User: Which surface of the target, a response regulator, is this minibinder modelled to cover?

Target: MELQHKTILVADDDVAIVESISSILNYAGYEVMHVYDGTSVMESVKAQPDLVILDIAMAGHNGLTVCKQLKRQSSTQKIPVIIISAGHNVRQSAFDAGANDFLAKPFDMDVLQARISALLV

Starting binder: MDLKKLTKKEREEVIKESKKEIKALFKKMRKIFEKAREKGLKMLDPEADKEYRKHWRKVLQLSFIIAEARNL

Computed backbone of the complex, before any changes:
Amino acid sequence: MELQHKTILVADDDVAIVESISSILNYAGYEVMHVYDGTSVMESVKAQPDLVILDIAMAGHNGLTVCKQLKRQSSTQKIPVIIISAGHNVRQSAFDAGANDFLAKPFDMDVLQARISALLV
Amino acid sequence: MDLKKLTKKEREEVIKESKKEIKALFKKMRKIFEKAREKGLKMLDPEADKEYRKHWRKVLQLSFIIAEARNL
């Protein structure tokens, strides 16, 4: 199988968005964990996902802050993080927070899948 | 619609039409940001954000249809 048995954590406060992204990634062969707020991200990463996708505008937490926290802990700092945002104006802030990649919405899901694959190599 | 009841050629047409609709939604989403930038705003106001999220949800629904149609 050309697909990798990798686990992706998807964090977004919109349930419909998380469910859609999770289903698409499942079809691509990934296992998907999903959470709806930044506090739940820090708990869920204890399971050591292979990659984290963070929407910047999560309820209760700024995704940049969550990313910084992940990159400051030795147990999670090596996990690749893709930040997704509705605007391009935070791209540099995402990389300053330690993100490995940034995608501005709207984007094609094929692009997201390619970015995931590149980071998991 | 039940994609399993369609022929392969019909599923390919669903994919093509879904991609066309996604492009149209992308254009609407970019216009929302263009209007905010035109007003000097750094972020969307609540009503514009609600409209933007509505379009984004539809894009993802269509993307799921495409993924399902390809997997059959």

Reply: The site runs along the target helix spanning Ala16 to Tyr27 and across the neighbouring loops around Asp14, Ala86 and Pro106. The starting design itself has no reliable placement. All structures here are computed rather than measured, so every effect on binding is a prediction.

User: Does Phe26Ile with Arg57Gly strengthen the binder's predicted binding?

Reply: No, it weakens, and the start remains the working design. The mutations trim a ring from the binder's first helix and a charged side chain from its second. Neither design docks convincingly, so contacts cannot explain the decline.

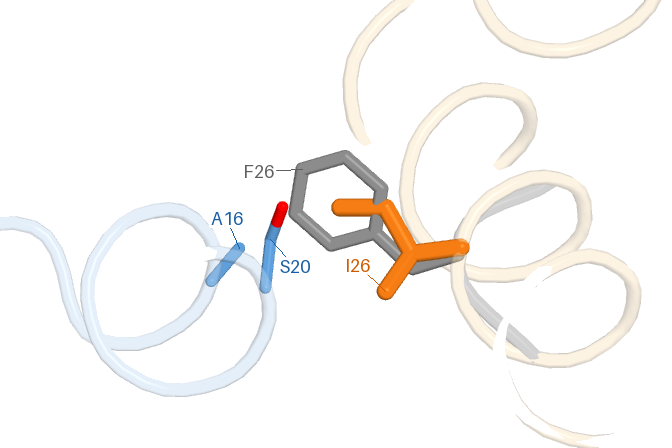
Phe26Ile near target Ala16 and Ser20, with the old binder overlaid on the new pose, the old side chain gray, the new orange and target residues blue. Each close-up shows one of several predicted models, with close polar atoms joined by dashes; a bond that most other predictions lack is treated as absent in the text.

User: Does Tyr52His with Asn71Arg sacrifice modelled binding strength?

Reply: No, it is roughly preserved. From the second helix, binder His52 meets target Ala86 and binder Arg71 meets target Tyr27, but neither mutation is kept.

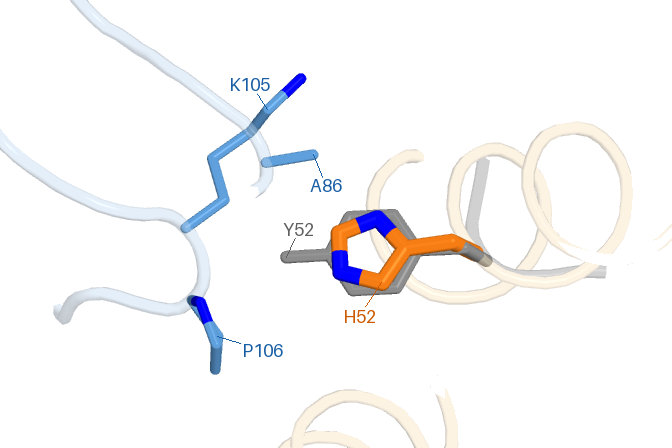
Tyr52His beside target Ala86, Lys105 and Pro106.

User: Were the binder to carry Phe26Met with Asn71Arg, how would it fare?

Reply: Likely worse than the working design. Both new side chains are long and flexible, but without a dependable pose the cause is unclear.

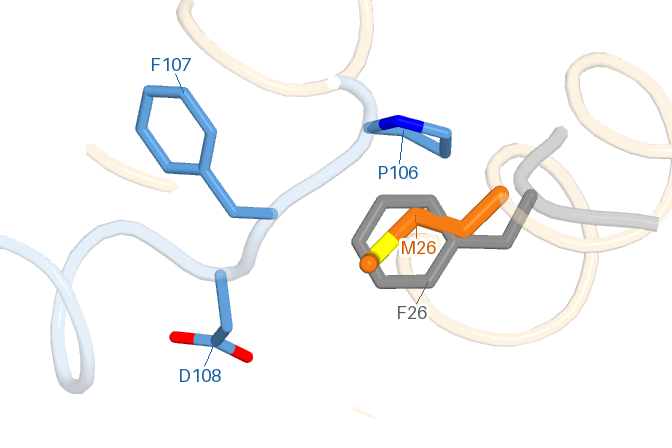
Phe26Met beside target Pro106, Phe107 and Asp108.

User: True or false: Ala67Leu changes predicted binding very little.

Reply: False; it improves greatly, and this becomes the working design. The binder now takes a definite position, with its second-helix Leu67 against target Ile24. Leucine probably reaches a hydrophobic surface that alanine is too short to cover.

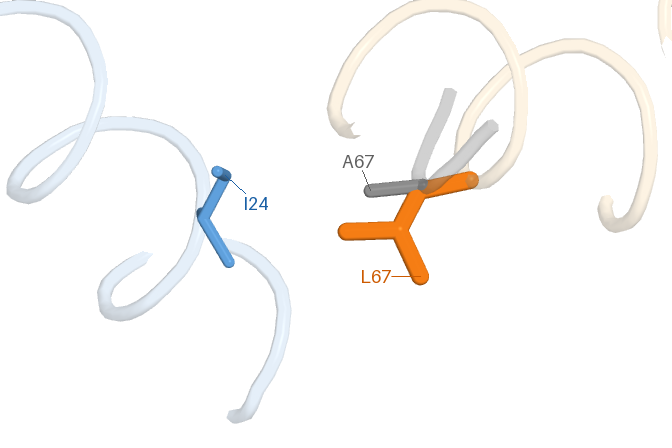
Ala67Leu beside target Ile24.

User: Does Trp56Phe strengthen binding in the models?

Reply: No, predicted binding gets far weaker. Binder Trp56, on the second helix, nestles among target Ile17, Lys105, Pro106 and Phe107. With phenylalanine the placement becomes uncertain, suggesting that the smaller ring cannot bridge the target's helix and loop.

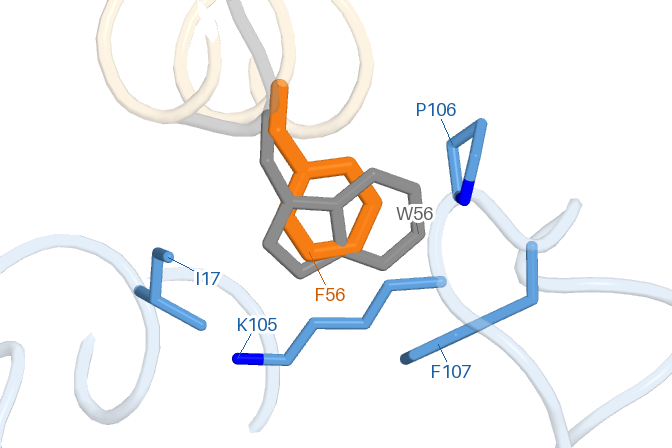
Trp56Phe among target Ile17, Lys105, Pro106 and Phe107.

User: Does Phe64Val sacrifice predicted strength?

Reply: No, it holds about level, though the working design keeps phenylalanine. That second-helix ring lies against target Ser23, Ile24 and Tyr27, whereas valine meets Ser20, Ser23 and Ile24. A smaller hydrophobic group apparently covers this helix adequately.

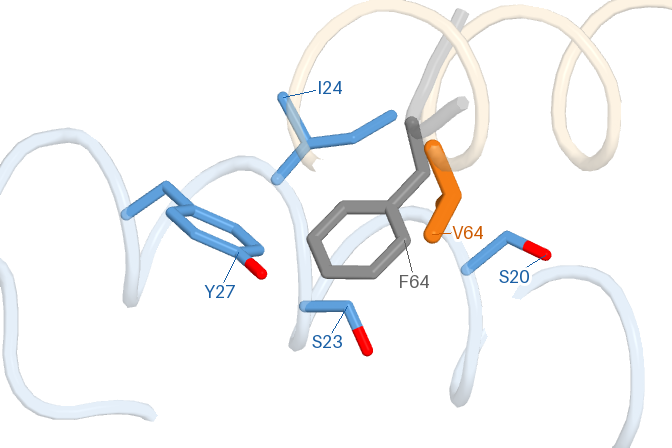
Phe64Val beside target Ser20, Ser23, Ile24 and Tyr27.

User: How would a design carrying Phe33Met fare?

Reply: Likely worse than the working design. On the binder's first helix, Phe33 touches target Ala86 and Pro106, while methionine retains only Ala86. Losing the link between those loops may be the cost.

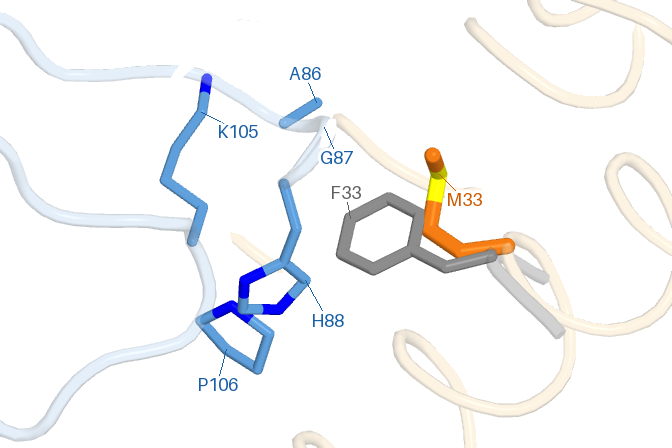
Phe33Met near target Ala86, Gly87, His88, Lys105 and Pro106.

User: True or false: Asn71Tyr makes little difference to computed binding.

Reply: False; it deteriorates. Near the end of the binder's second helix, both the small amide and the larger ring rest on target Tyr27, so the contacts leave this unexplained.

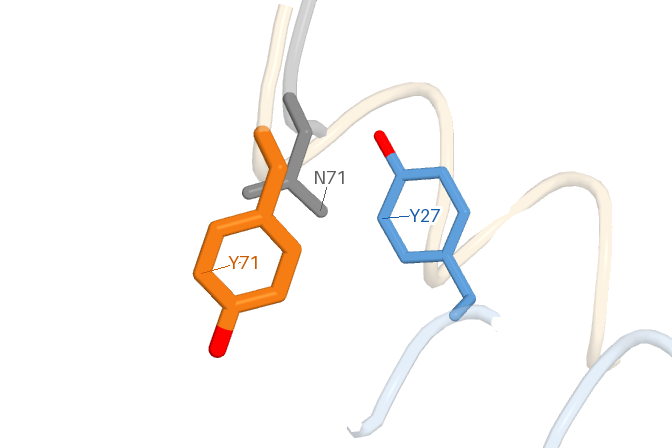
Asn71Tyr beside target Tyr27.

User: Does Phe26Tyr with Arg57Gln strengthen predicted binding?

Reply: No, it becomes much weaker. Binder Phe26 ordinarily lies against target Pro106, Phe107 and Asp108, while binder Arg57 touches target Ala16 and Ile17 and forms a salt bridge with Asp14. The variant has no settled pose, which could reflect the added hydroxyl, the lost charge or both.

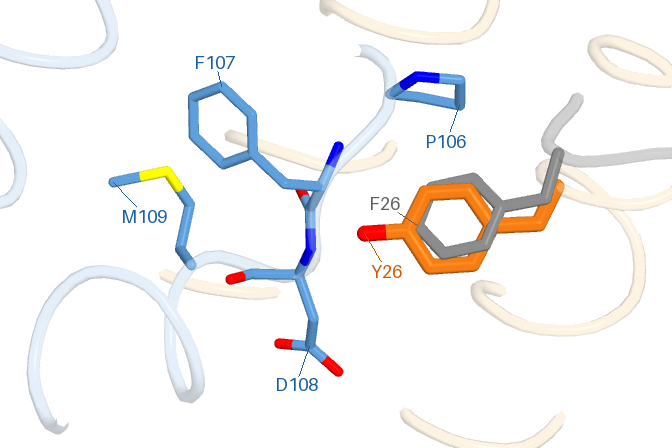
Phe26Tyr beside target Pro106, Phe107, Asp108 and Met109.

User: Does Arg30Ile sacrifice modelled strength?

Reply: Yes, it does. Either side chain at this first-helix position touches target Pro106, so the contacts offer no clear reason.

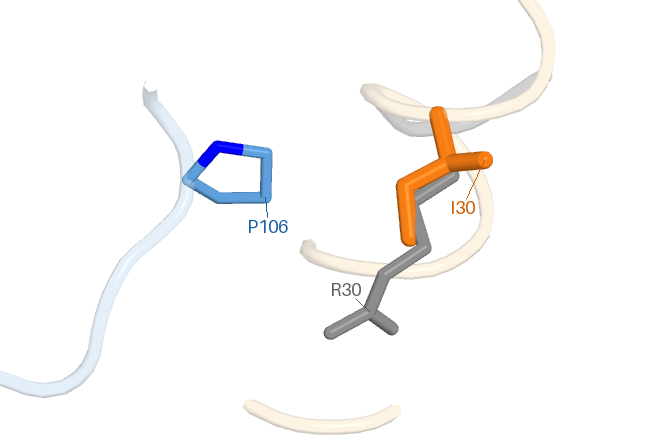
Arg30Ile beside target Pro106.

User: Were the binder to carry Phe64Trp, how would it compare?

Reply: Likely far worse than the working design. Packing against target Ser23, Ile24 and Tyr27 gives way to an uncertain placement. Since phenylalanine and valine both fit, tryptophan is probably too bulky.

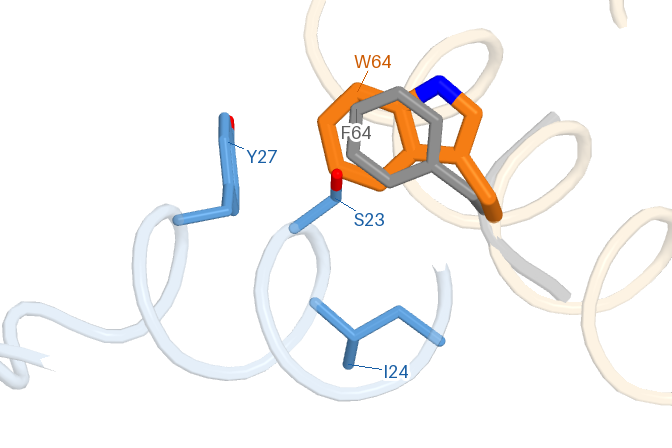
Phe64Trp beside target Ser23, Ile24 and Tyr27.

User: True or false: Trp56Glu leaves predicted binding nearly unchanged.

Reply: False; it falls sharply. The large ring between target Ile17 and the Pro106 loop is gone, and the binder no longer docks reliably. Together with the phenylalanine result, this suggests a need for tryptophan's broad, largely nonpolar surface.

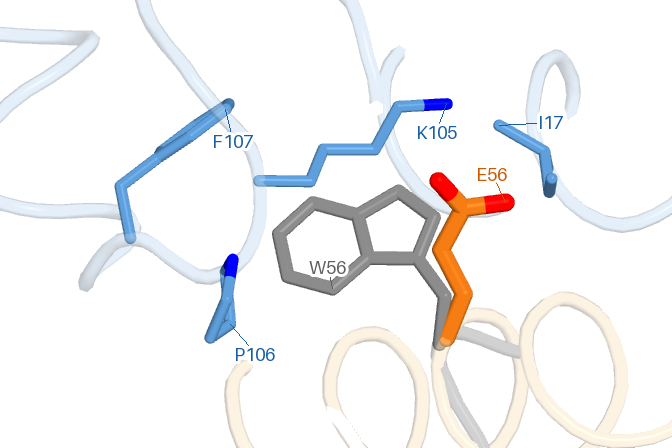
Trp56Glu, overlaid on the earlier design's pose, among target Ile17, Lys105, Pro106 and Phe107.

User: Does Arg30Trp with Leu60Met strengthen computed binding?

Reply: No, it weakens greatly. In the working design, Arg30 touches target Pro106, and second-helix Leu60 sits among target Ile17, Ser20, Ile21 and Met109. The variant lacks a trustworthy pose. Tryptophan may crowd the loop, or methionine may fit the hydrophobic patch less snugly, but their effects cannot be separated.

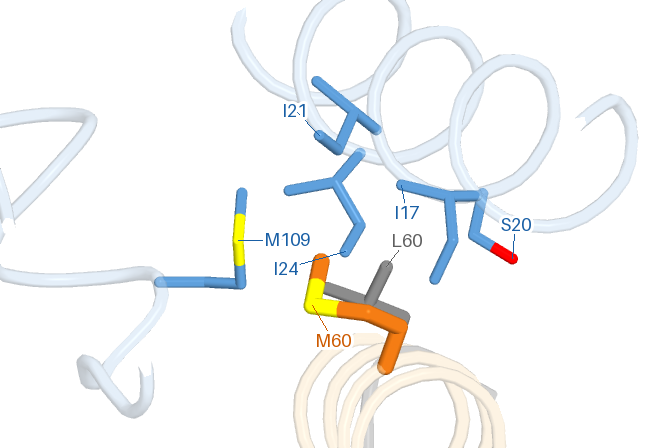
Leu60Met among target Ile17, Ser20, Ile21, Ile24 and Met109.

User: Does Tyr52Phe with Glu68Ile sacrifice predicted strength?

Reply: No, it improves, and both mutations join the working design. Binder Phe52 still sits against target Ala86 and Lys105, although tyrosine's hydrogen bond to Lys105 is lost. Farther along the second helix, binder Ile68 presses on target Tyr27, which glutamate only grazes. That nonpolar contact may supply the gain, but neither mutation appears alone.

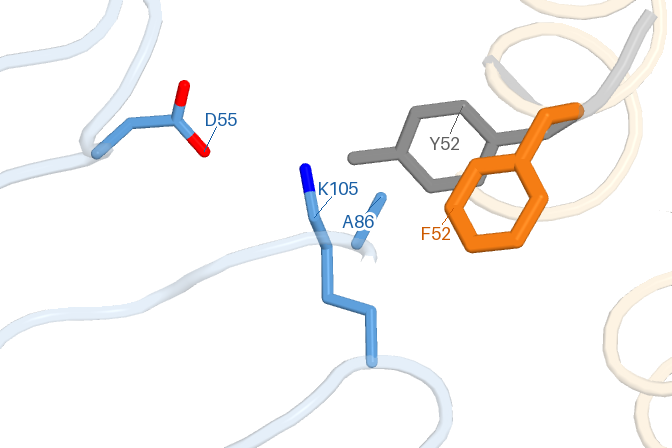
Tyr52Phe beside target Asp55, Ala86 and Lys105.

User: How would a design with Met29Gln and Asn71Lys fare?

Reply: Likely far worse than the working design. Binder position 29, on the first helix, still meets target Pro106, and position 71 still meets target Tyr27. Added polarity or charge might suit those rings poorly, but the unchanged partners do not explain so large a drop.

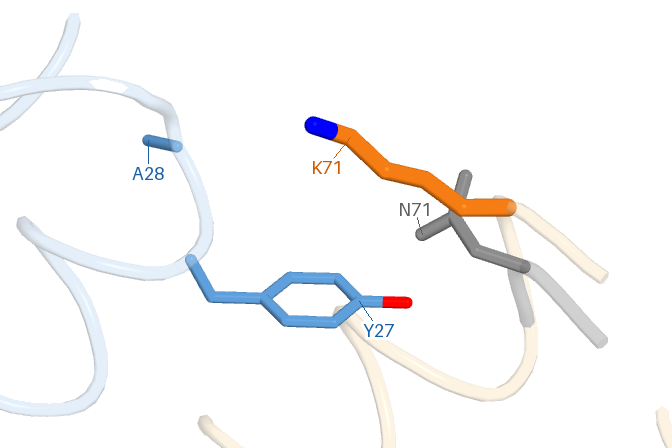
Asn71Lys beside target Tyr27 and Ala28.

User: True or false: Phe33Gln changes modelled binding very little.

Reply: False; it improves, and the mutation is carried forward. In the design it replaces, Phe33 rests on target Ala86 and Gly87, whereas glutamine hydrogen-bonds to the backbone of target Ala86 and Lys105. Its amide plausibly ties the loops together as methionine cannot. Nearby, binder Arg37 gains contact with target His88, and binder Met43 with target Gly87. Binder Lys42 trades its backbone hydrogen bond to target Asn89 for one to the backbone of His88.

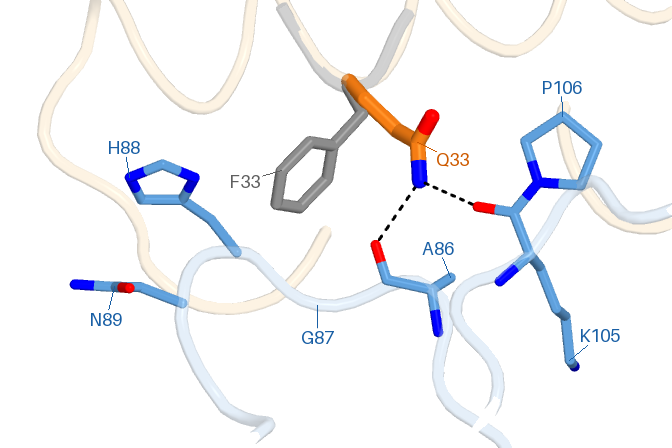
Phe33Gln near target Ala86, Gly87, His88, Asn89, Lys105 and Pro106.

User: Does Ile22Arg with Phe52Gln strengthen predicted binding?

Reply: No, it gets weaker, and neither is kept. Binder Ile22, on the first helix, has no consistent partner, and arginine only brushes target Asp108. Binder Gln52 scarcely reaches target Ala86, giving up the ring's packing there and on Lys105. The contacts from binder Arg37, Lys42 and Met43 to target Gly87 and His88 also vanish. The ring may help seat that region, though the paired mutation leaves this uncertain.

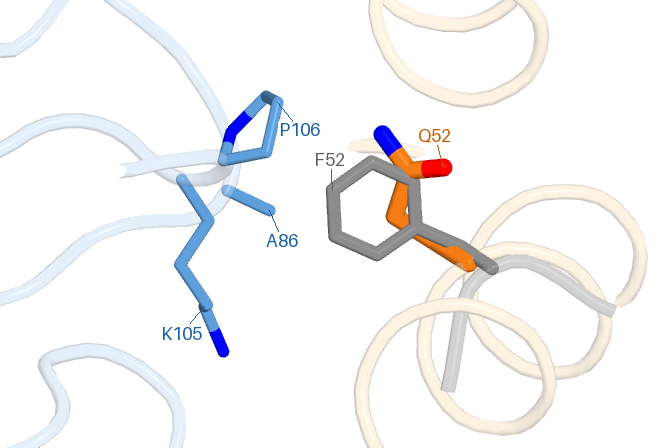
Phe52Gln beside target Ala86, Lys105 and Pro106.

User: Which design comes out best overall?

Reply: The one carrying Phe33Gln, Tyr52Phe, Ala67Leu and Glu68Ile. It is predicted to bind far better than the start, with a confidently modelled interface.

Its sequence: MDLKKLTKKEREEVIKESKKEIKALFKKMRKIQEKAREKGLKMLDPEADKEFRKHWRKVLQLSFIILIARNL

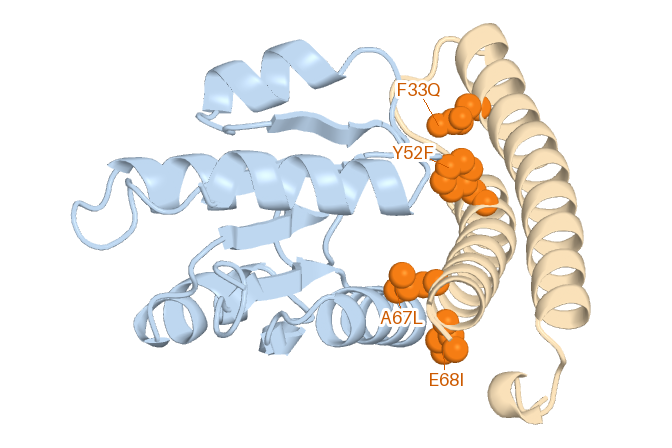
The whole final complex, with the target pale blue, the binder pale orange and side chains that differ from the start as orange spheres.

User: What does this target want from a binder?

Reply: The predictions favor a hydrophobic stripe along the binder's second helix: Trp56 between target Ile17 and the Pro106 loop, Leu60 against target Ile21 and Met109, and Leu67 on target Ile24. Binder position 64 accepts phenylalanine or valine. Binder Phe52 and Ile68 are favored as a pair, meeting target Ala86 and Tyr27 respectively. From the first helix, binder Phe26, Met29 and Arg30 surround target Pro106.

Polar contacts border that core. The models favor glutamine at binder position 33 to reach the target's loop backbone. They also place salt bridges from binder Arg53 to target Asp13 and Asp14, from binder Arg57 to target Asp14, and from binder Arg70 to target Asp110.

On the binder, the predictions argue against a smaller or charged replacement for Trp56, alanine at 67, tryptophan at 64, methionine at 33, isoleucine at 30 and tyrosine at 71. Changes at 26, 29, 57 and 60, and glutamine at 52, also warrant caution, although that evidence comes only from paired mutations.